The target is a MoaD/ThiS family protein from Nitrososphaerota.

Target sequence: MRSMHLSEGSDVKQKILVRILGPLKELSEVSALELETSGDESVLDALRKLPEKLRERILEADEVSPDILLLVDGVEVSCLGSPKKIPVREVKEISLVPVVHGG

Starting nanobody, with both chains numbered sequentially: QVQLVESGGGLVQAGGSLRLSCAASGFTENILAMHWYRQAPGKEREWVAAINEYGNWTHYADSVKGRFTISRDNAKNTVYLQMNSLKPEDTAVYYCNVLILIDEPGAERYWGQGTQVTVSS

Predicted structure:
């Protein structure tokens, strides 16, 4: 019954910038892209919208791959909580970069 | 090689203030983010504050919001943590952490050696 609340009012479009850093640029062919989101979506929902090759490198079974560093507005996502719980309405920028293991 | 040197720690009474500095030197191109963490005796290291590479977005742990302010001076590759209204619970070793973008394999994390903050009641 709440569909009327979802049809128009919750569809306020936002844009977030996704920076694609380091070797990941070879998969995306770009160093940045913009994603259209709604304020009810999570960071994880936004990541699912990435182009297929990039998305498959970043996500494993609805989790960010352990060798990918995810920054949300300059803060490691682990400091903020799970990507599926972080609403995109609070986010201006996401950065994705492979991380050095044990480095 | 990147080196991080924290300074500004010390002993202070509850309600007091301290300003921590973290100076980055060496090869410091493309800093992606700068963070403060802290570790109290017998506890795990916890995140305190972060500032992005541009200095225009800051984030804080709930326990320090309204009392601590992170800032940076890009010309000096230095990040600061202004700590006001200090409580005994803030007693910890404070660590600076930077993430640096490198060509391969991507990002690398660097830690300072820490500076002790002790808040007496």
């Amino acid at each position: 019954m709440r569909s009327m609340h979802l049809s128009e009012g919750s569809d306020v479009k936002q844009k977030i910038l996704v920076r694609i850093l380091g070797p990941l640029k070879e998969l995306s062919e770009v160093s940045a892209l913009e994603l259209e989101t709604s304020g009810d979506e999570s960071v994880l929902d936004a990541l699912r919208k990435l182009p297929e090759k990039l998305r498959e490198r970043i996500l494993e079974a609805d989790e960010v791959s352990p060798d990918i560093l995810l920054l949300v507005d300059g803060v490691e996502v682990s400091c903020l909580g799970s990507p599926k719980k972080i609403p995109v309405r609070e986010v201006k920028e996401i950065s994705l970069v492979p991380v050095v293991h044990g480095g | 090689q990147v080196q991080l040197v924290e300074s500004g720690g010390g002993l202070v009474q509850a309600g007091g203030s301290l300003r921590l500095s973290c100076a980055a030197s060496g090869f410091t191109e493309n800093i992606l983010a700068m963070h403060w963490y802290r570790q109290a005796p017998g506890k795990e290291r916890e995140w305190v504050a972060a500032i992005n590479e541009y200095g225009n977005w800051t984030h804080y742990a709930d326990s320090v919001k309204g009392r601590f302010t992170i800032s940076r001076d890009n010309a000096k590759n230095t990040v600061y943590l202004q700590m006001n209204s200090l409580k005994p619970e803030d007693t910890a070793v404070y660590y600076c952490n930077v993430l640096i973008l490198i060509d391969e394999p991507g990002a690398e994390r660097y830690w300072g050696q820490g500076t002790q903050v002790t808040v007496s009641s």

All structures and binding effects described here are computed, and none was measured in an experiment.

## Step 1: L32V, H59V, G106I, R109N

Each step alters the template, the best design so far, initially the starting nanobody. Binder L32 in CDR1 rests on target L21, and H59 in CDR2 lies against target D73 and V75, hydrogen-bonding to D73's backbone. In CDR3, G106 grazes target P23, V97 and P98, while R109 forms a salt bridge with target E76.

Together, L32V, H59V, G106I and R109N are predicted to be very harmful, and the model cannot place the binder reliably. Losing both polar interactions may contribute, but no single replacement can be blamed.

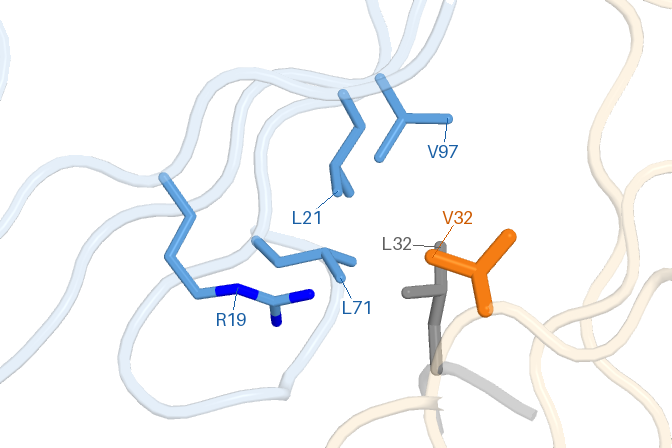
L32V near target R19, L21, L71 and V97, with the old side chain gray, the new one orange and target residues blue. These views use one predicted model apiece and draw its polar contacts as dashes; the discussion ignores those that don't recur across predictions.

## Step 2: A33L, D103L, E104M, A107V

Binder A33 brushes target G74, and D103 and E104 brush target P23. A107 sits against target V97, its backbone hydrogen-bonded to those of P98 and V100.

With A33L, D103L, E104M and A107V, the design is far less likely to bind, by the model. No dependable complex emerges. Extra bulk at the two alanines may crowd the interface.

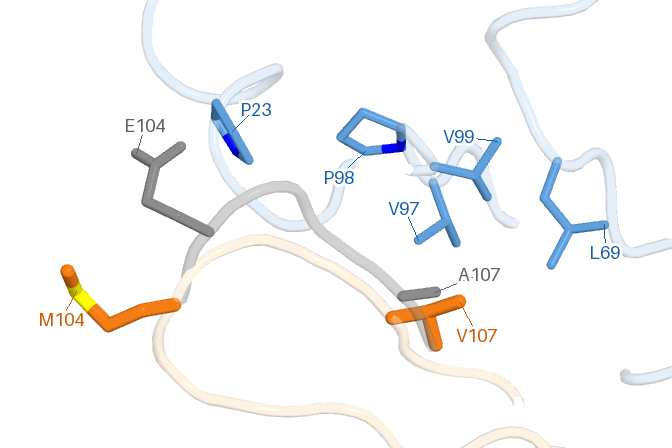
A107V and E104M near target P23, L69, V97, P98 and V99.

## Step 3: Y54M, E104D, P105I, E108Y

Binder Y54 skims target R19 and E93, E104 skims target P23, P105 rests on target V100, and E108 just reaches target V100 and G103.

The predicted effect of Y54M, E104D, P105I and E108Y is positive, and this becomes the template. Y108 now lies against target V100, and binder L101 meets target L21. M54 has no lasting contact, while D104 and I105 touch only lightly. An aromatic ring plausibly suits valine better than a carboxylate does, though its contribution is not isolated.

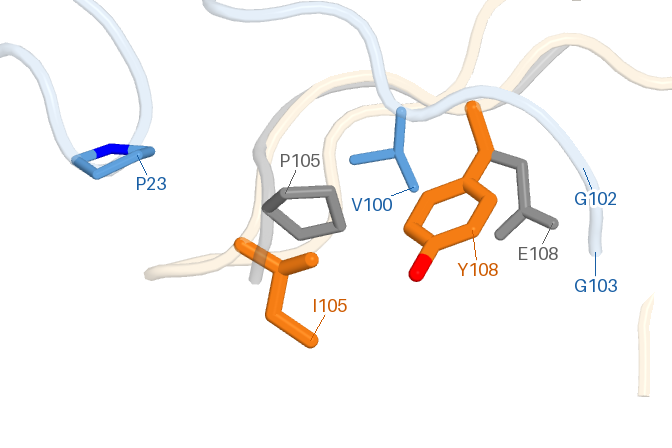
E108Y and P105I near target P23, V100, G102 and G103.

## Step 4: R109N

R109N alone replaces the binder arginine paired with target E76. It is predicted to be harmful, so arginine stays. The short, neutral asparagine hardly reaches E76, and although binder L99 gains target L71, L101 leaves target L21. The lost charge pairing is a likely cause.

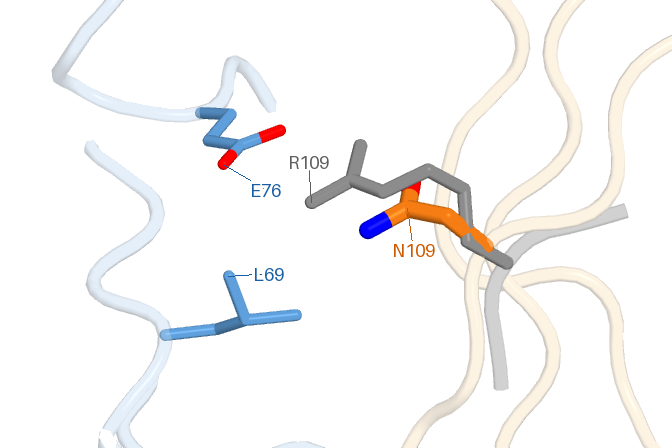
R109N near target L69 and E76.

## Step 5: H59W, D104V, A107Y

Binder H59 now contacts target V75 and L80, and D104 grazes target G22 and P23. A107 retains its side-chain contact with target V97 and its backbone bonds.

H59W, D104V and A107Y have a strongly negative predicted effect, leaving no trustworthy binding arrangement. The large rings may be hard to fit where the chains already meet closely.

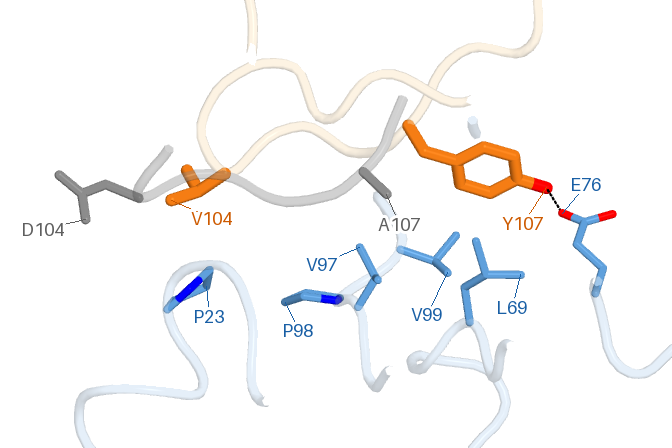
A107Y and D104V near target P23, L69, E76, V97, P98 and V99.

## Step 6: A33Q

Binder A33 only brushes target G74. A33Q makes the design less likely to bind, by the model, and is dropped.

Glutamine hydrogen-bonds to the backbone of target G74 and contacts V75 and E76. However, binder L32 loses target L71, and A50 loses target V75. The longer side chain seems to win its contacts at the expense of its neighbors' hydrophobic packing.

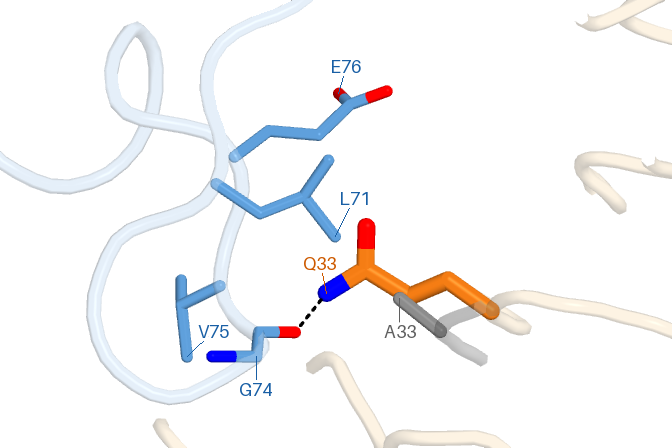
A33Q near target L71, G74, V75 and E76.

## Step 7: L32Y, N52D, L101V, Y108F

Binder L32 rests on target L71, L101 on target L21 and Y108 on target V100. N52 in CDR2 lightly touches target D73 and G74.

The combination of L32Y, N52D, L101V and Y108F is predicted to be harmful. Y32 spans target L21 and L71 and hydrogen-bonds to S95, D52 meets target G74, and F108 keeps V100. The shorter V101 loses target L21 and only skims V97. That loss, or a new negative charge near target D73, may outweigh the gains.

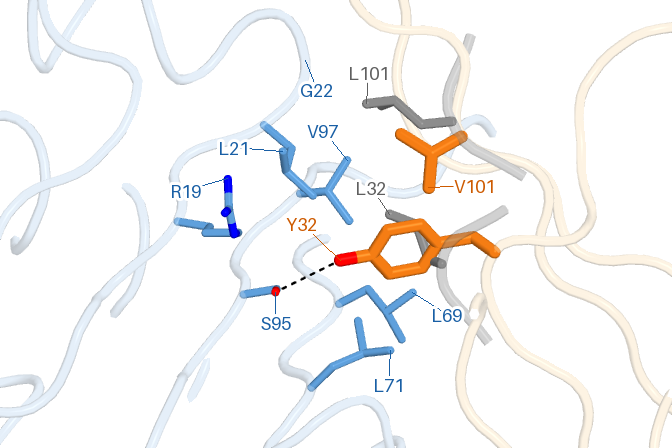
L32Y and L101V near target R19, L21, G22, L69, L71, S95 and V97.

## Step 8: L99R, L101H, Y108I

In CDR3, binder L99 contacts target L69, L101 contacts target L21, and Y108 contacts target V100. For L99R, L101H and Y108I, the predicted effect is negative.

All these contacts survive. R99 adds a salt bridge to target E76, binder H35 hydrogen-bonds to E76 too, and H101 bonds to the backbone of target G22. The contacts do not explain the result, though burying polar groups costs favorable interactions with water.

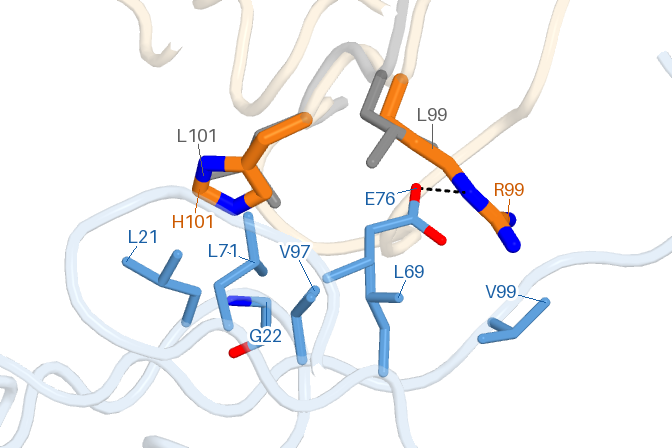
L99R and L101H near target L21, G22, L69, L71, E76, V97 and V99.

## Step 9: A33T, N52L, L99R

Binder A33 and N52 both skim target G74, N52 also skims D73, and L99 lies on target L69.

A33T, N52L and L99R leave the design much less likely to bind, by the model, with its position unresolved. R99 allowed a defined complex in step 8, so suspicion falls on the replacements beside G74, or on the combination.

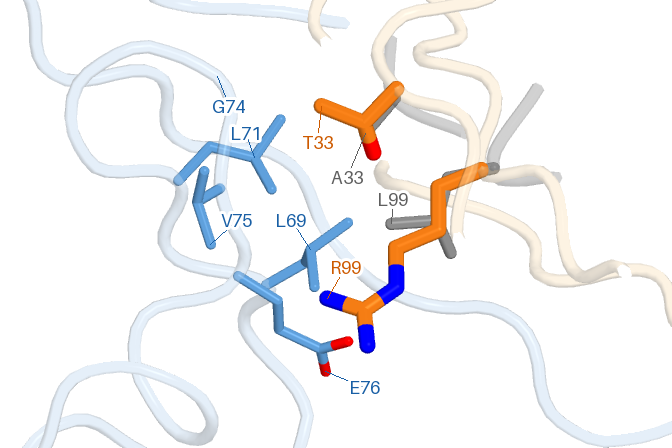
L99R and A33T, overlaid on the template's pose, near target L69, L71, G74, V75 and E76.

## Step 10: L32R, L99F, I105L

Binder L32 and L99 rest on target L71 and L69 respectively, while I105 grazes target P23 and V100.

L32R, L99F and I105L are predicted to be severely harmful, and the model finds no convincing fit. One possible cause is that R32 brings positive charge to a hydrophobic patch beside target R19.

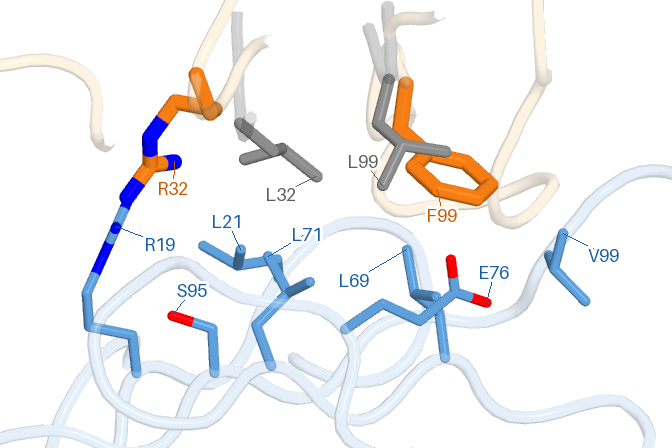
L32R and L99F, overlaid on the template's pose, near target R19, L21, L69, L71, E76, S95 and V99.

## Step 11: L101S, G106P, A107L

Binder L101 covers target L21. G106 brushes target P23, V97, P98 and V100, next to the backbone bonds made by binder A107.

The predicted effect of L101S, G106P and A107L is sharply negative, with no reliable placement. Proline restricts a backbone that glycine leaves flexible and could disturb the neighboring bonds, while serine removes hydrophobic surface.

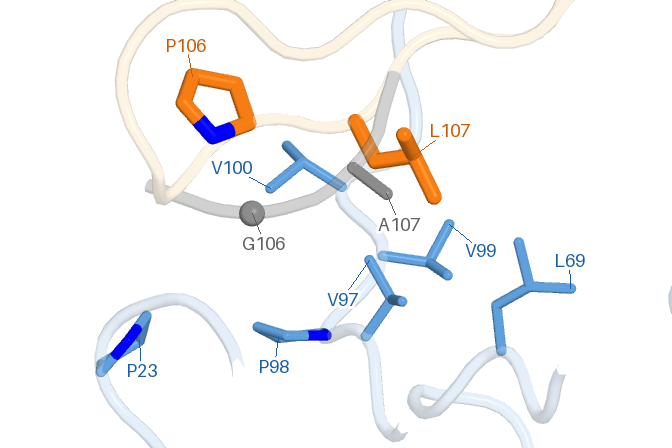
A107L and G106P near target P23, L69, V97, P98, V99 and V100.

## Step 12: A107F

A107F alone replaces the binder alanine that touches target V97 and bonds through its backbone to P98 and V100. It is predicted to be harmful.

The ring reaches target L69, V97, P98 and V99, and binder I105 settles on target V100, but the backbone hydrogen bonds disappear. The bulk probably holds the two backbones out of alignment.

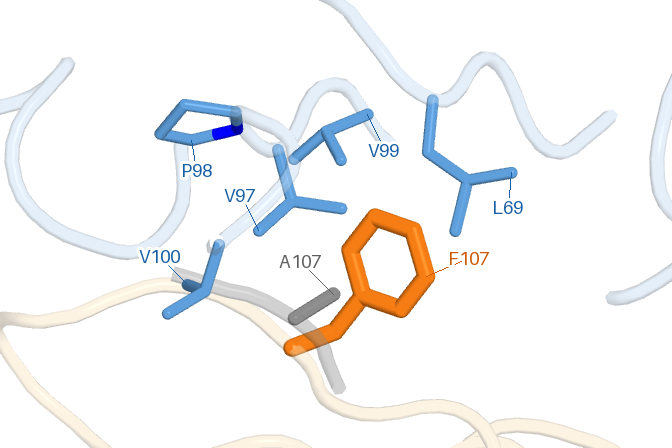
A107F near target L69, V97, P98, V99 and V100.

## Step 13: W57L

Binder W57 in CDR2 lies against target D73. With W57L, the design is more likely to bind, by the model, and becomes the template.

Leucine keeps target D73 and adds E93. The smaller side chain may fit more comfortably along these loop and strand residues than the broad, rigid indole.

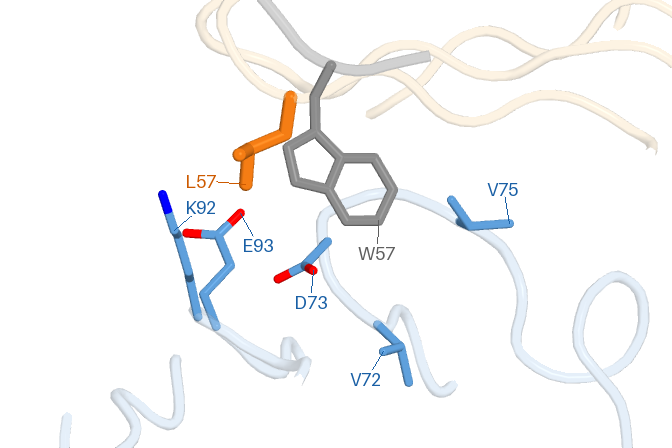
W57L near target V72, D73, V75, K92 and E93.

## Step 14: L32D, N52Y, L101D

Binder L32 contacts target L21 and L71, and L101 also contacts L21. N52 skims target D73, G74 and E93.

L32D, N52Y and L101D are predicted to be highly harmful, and no credible complex forms. Aspartates are likely poor partners for the target's leucines, and tyrosine may crowd its G74 loop.

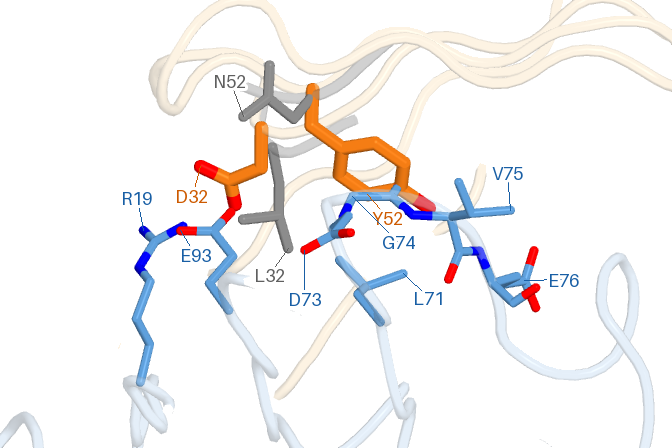
N52Y and L32D, overlaid on the template's pose, near target R19, L71, D73, G74, V75, E76 and E93.

## Step 15: L99Y, I102F, D103E

Binder L99 lies against target L69 and E76, whereas I102 and D103 make no lasting contact.

L99Y, I102F and D103E have a positive predicted effect and enter the template. Y99 keeps both partners, F102 stays clear of the target, and E103 forms a salt bridge with target K25, plausibly thanks to its extra length. Binder A33 gains target L71, and L57 gains target K92. Meanwhile, binder L101 loses target L21 and R109 loses its bridge to E76, so neither contact seems indispensable. The credit cannot be divided among the replacements.

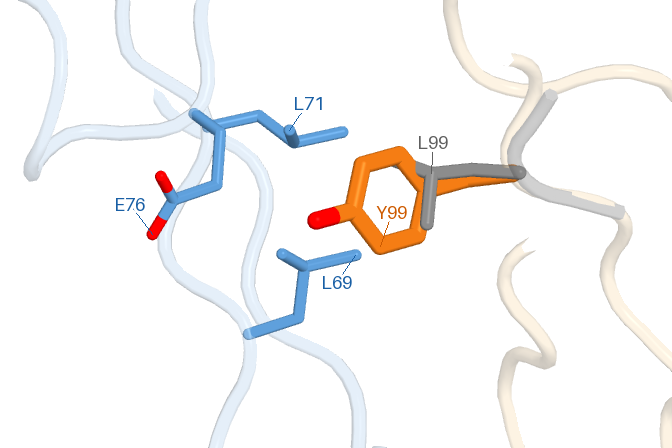
L99Y near target L69, L71 and E76.

## Step 16: N52A, E53W, D104E, I105E

Binder N52 now hydrogen-bonds to target E93, and E53 forms a salt bridge with target R19. D104 and I105 graze target P23, with I105 also brushing P98 and V100.

After N52A, E53W, D104E and I105E, the design is less likely to bind, by the model. A52 and W53 touch only target G74, and the new glutamates remain peripheral. Some contacts appear elsewhere, but binder L32, A33 and H35 lose target L21, L71 and V75 respectively. Removing CDR2's polar anchors may shift the whole binder.

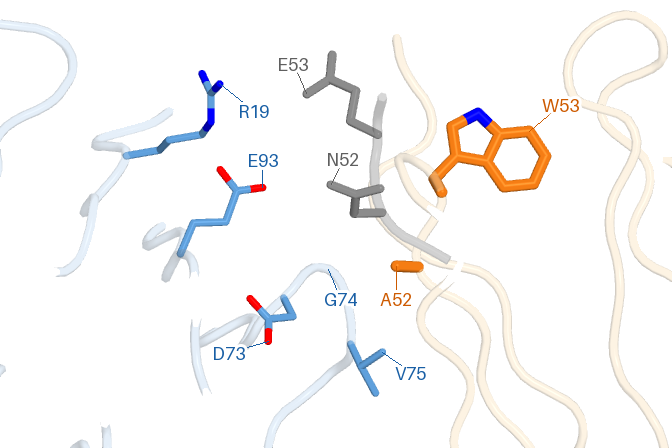
N52A and E53W near target R19, D73, G74, V75 and E93.

## Step 17: L32F, N52R, I105A, A107V

Binder L32 rests on target L21, N52 bonds to target E93, and I105 skims target P23, P98 and V100. A107 touches target V97 and holds its backbone bonds.

For L32F, N52R, I105A and A107V, the predicted effect is strongly negative. F32 and V107 spread over more hydrophobic surface, the backbone bonds survive, and A105 remains marginal. R52 pairs with target E93 but approaches the like-charged R19. Binder A33, H35 and W47 lose target L71, V75 and L80 respectively. Repulsion and displaced packing may outweigh the gains, which include polar bonds to target E76.

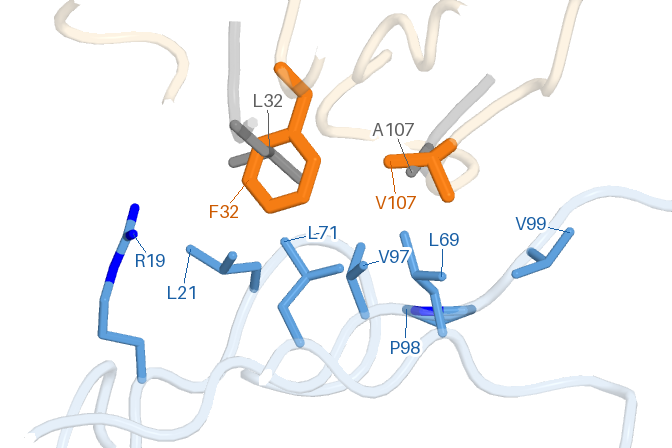
A107V and L32F near target R19, L21, L69, L71, V97, P98 and V99.

## Step 18: Y108K

Binder Y108 lies on target V100. Y108K is predicted to be harmless but brings no clear gain, so the template keeps tyrosine.

Lysine contacts target V100 and G103. Binder I105 settles on V100, and Y99 and R109 form polar bonds with target E76. Lysine's hydrocarbon stretch apparently substitutes for the ring.

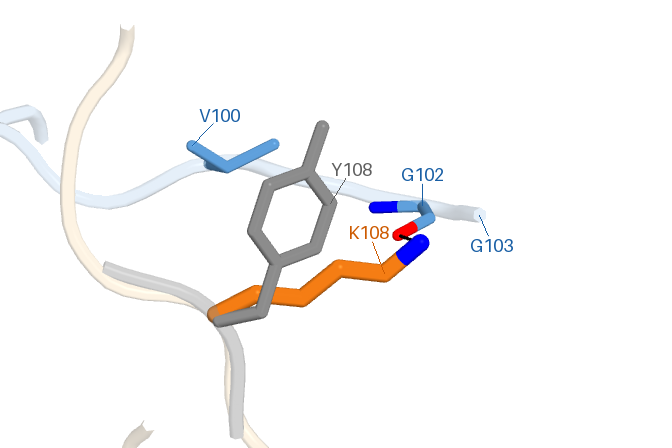
Y108K near target V100, G102 and G103.

## What the predictions favor

The best design comes from step 15 and carries Y54M, W57L, L99Y, I102F, D103E, E104D, P105I and E108Y. By the model, it is far more likely to bind than the starting nanobody, and its interface is confidently predicted.

Final sequence: QVQLVESGGGLVQAGGSLRLSCAASGFTENILAMHWYRQAPGKEREWVAAINEMGNLTHYADSVKGRFTISRDNAKNTVYLQMNSLKPEDTAVYYCNVYILFEDIGAYRYWGQGTQVTVSS

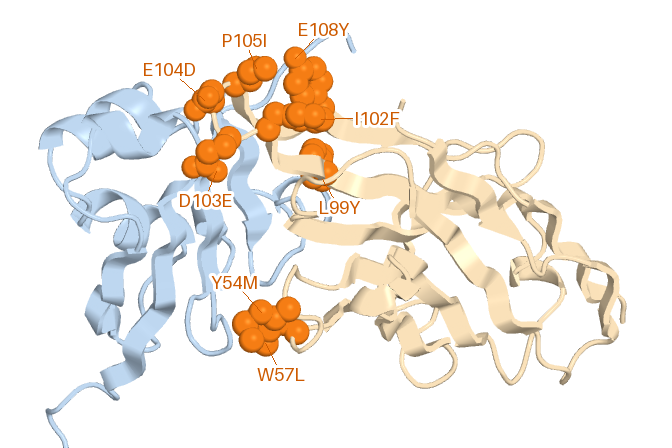
The final complex, with the target pale blue, the binder pale orange and side chains that differ from the start as orange spheres.

The predictions favor snug coverage of the target's hydrophobic residues. Binder L32 covers target L21, A33 covers L71, and Y99 lies across L69 and E76. Binder H35, W47, A50 and H59 surround target V75, while framework Y37 and W47 meet the helix at target C79, with W47 also reaching L80. Alanine at binder 107 suits the backbone pairing with target P98 and V100. Position 108 accepts tyrosine or lysine against V100, and leucine is preferred to tryptophan at 57.

Around this core, the favored polar partners are binder E53 for target R19, N52 for E93, H59 for D73, H35 for E76 and E103 for K25. Arginine is preferred to asparagine at binder 109, although its salt bridge comes and goes.

The predictions argue against enlarging binder A33 or A107 and, less directly, against placing charge on the target's leucine patch or positive charge beside its R19. A new contact is of little use if making it displaces the packing or backbone bonds already in place.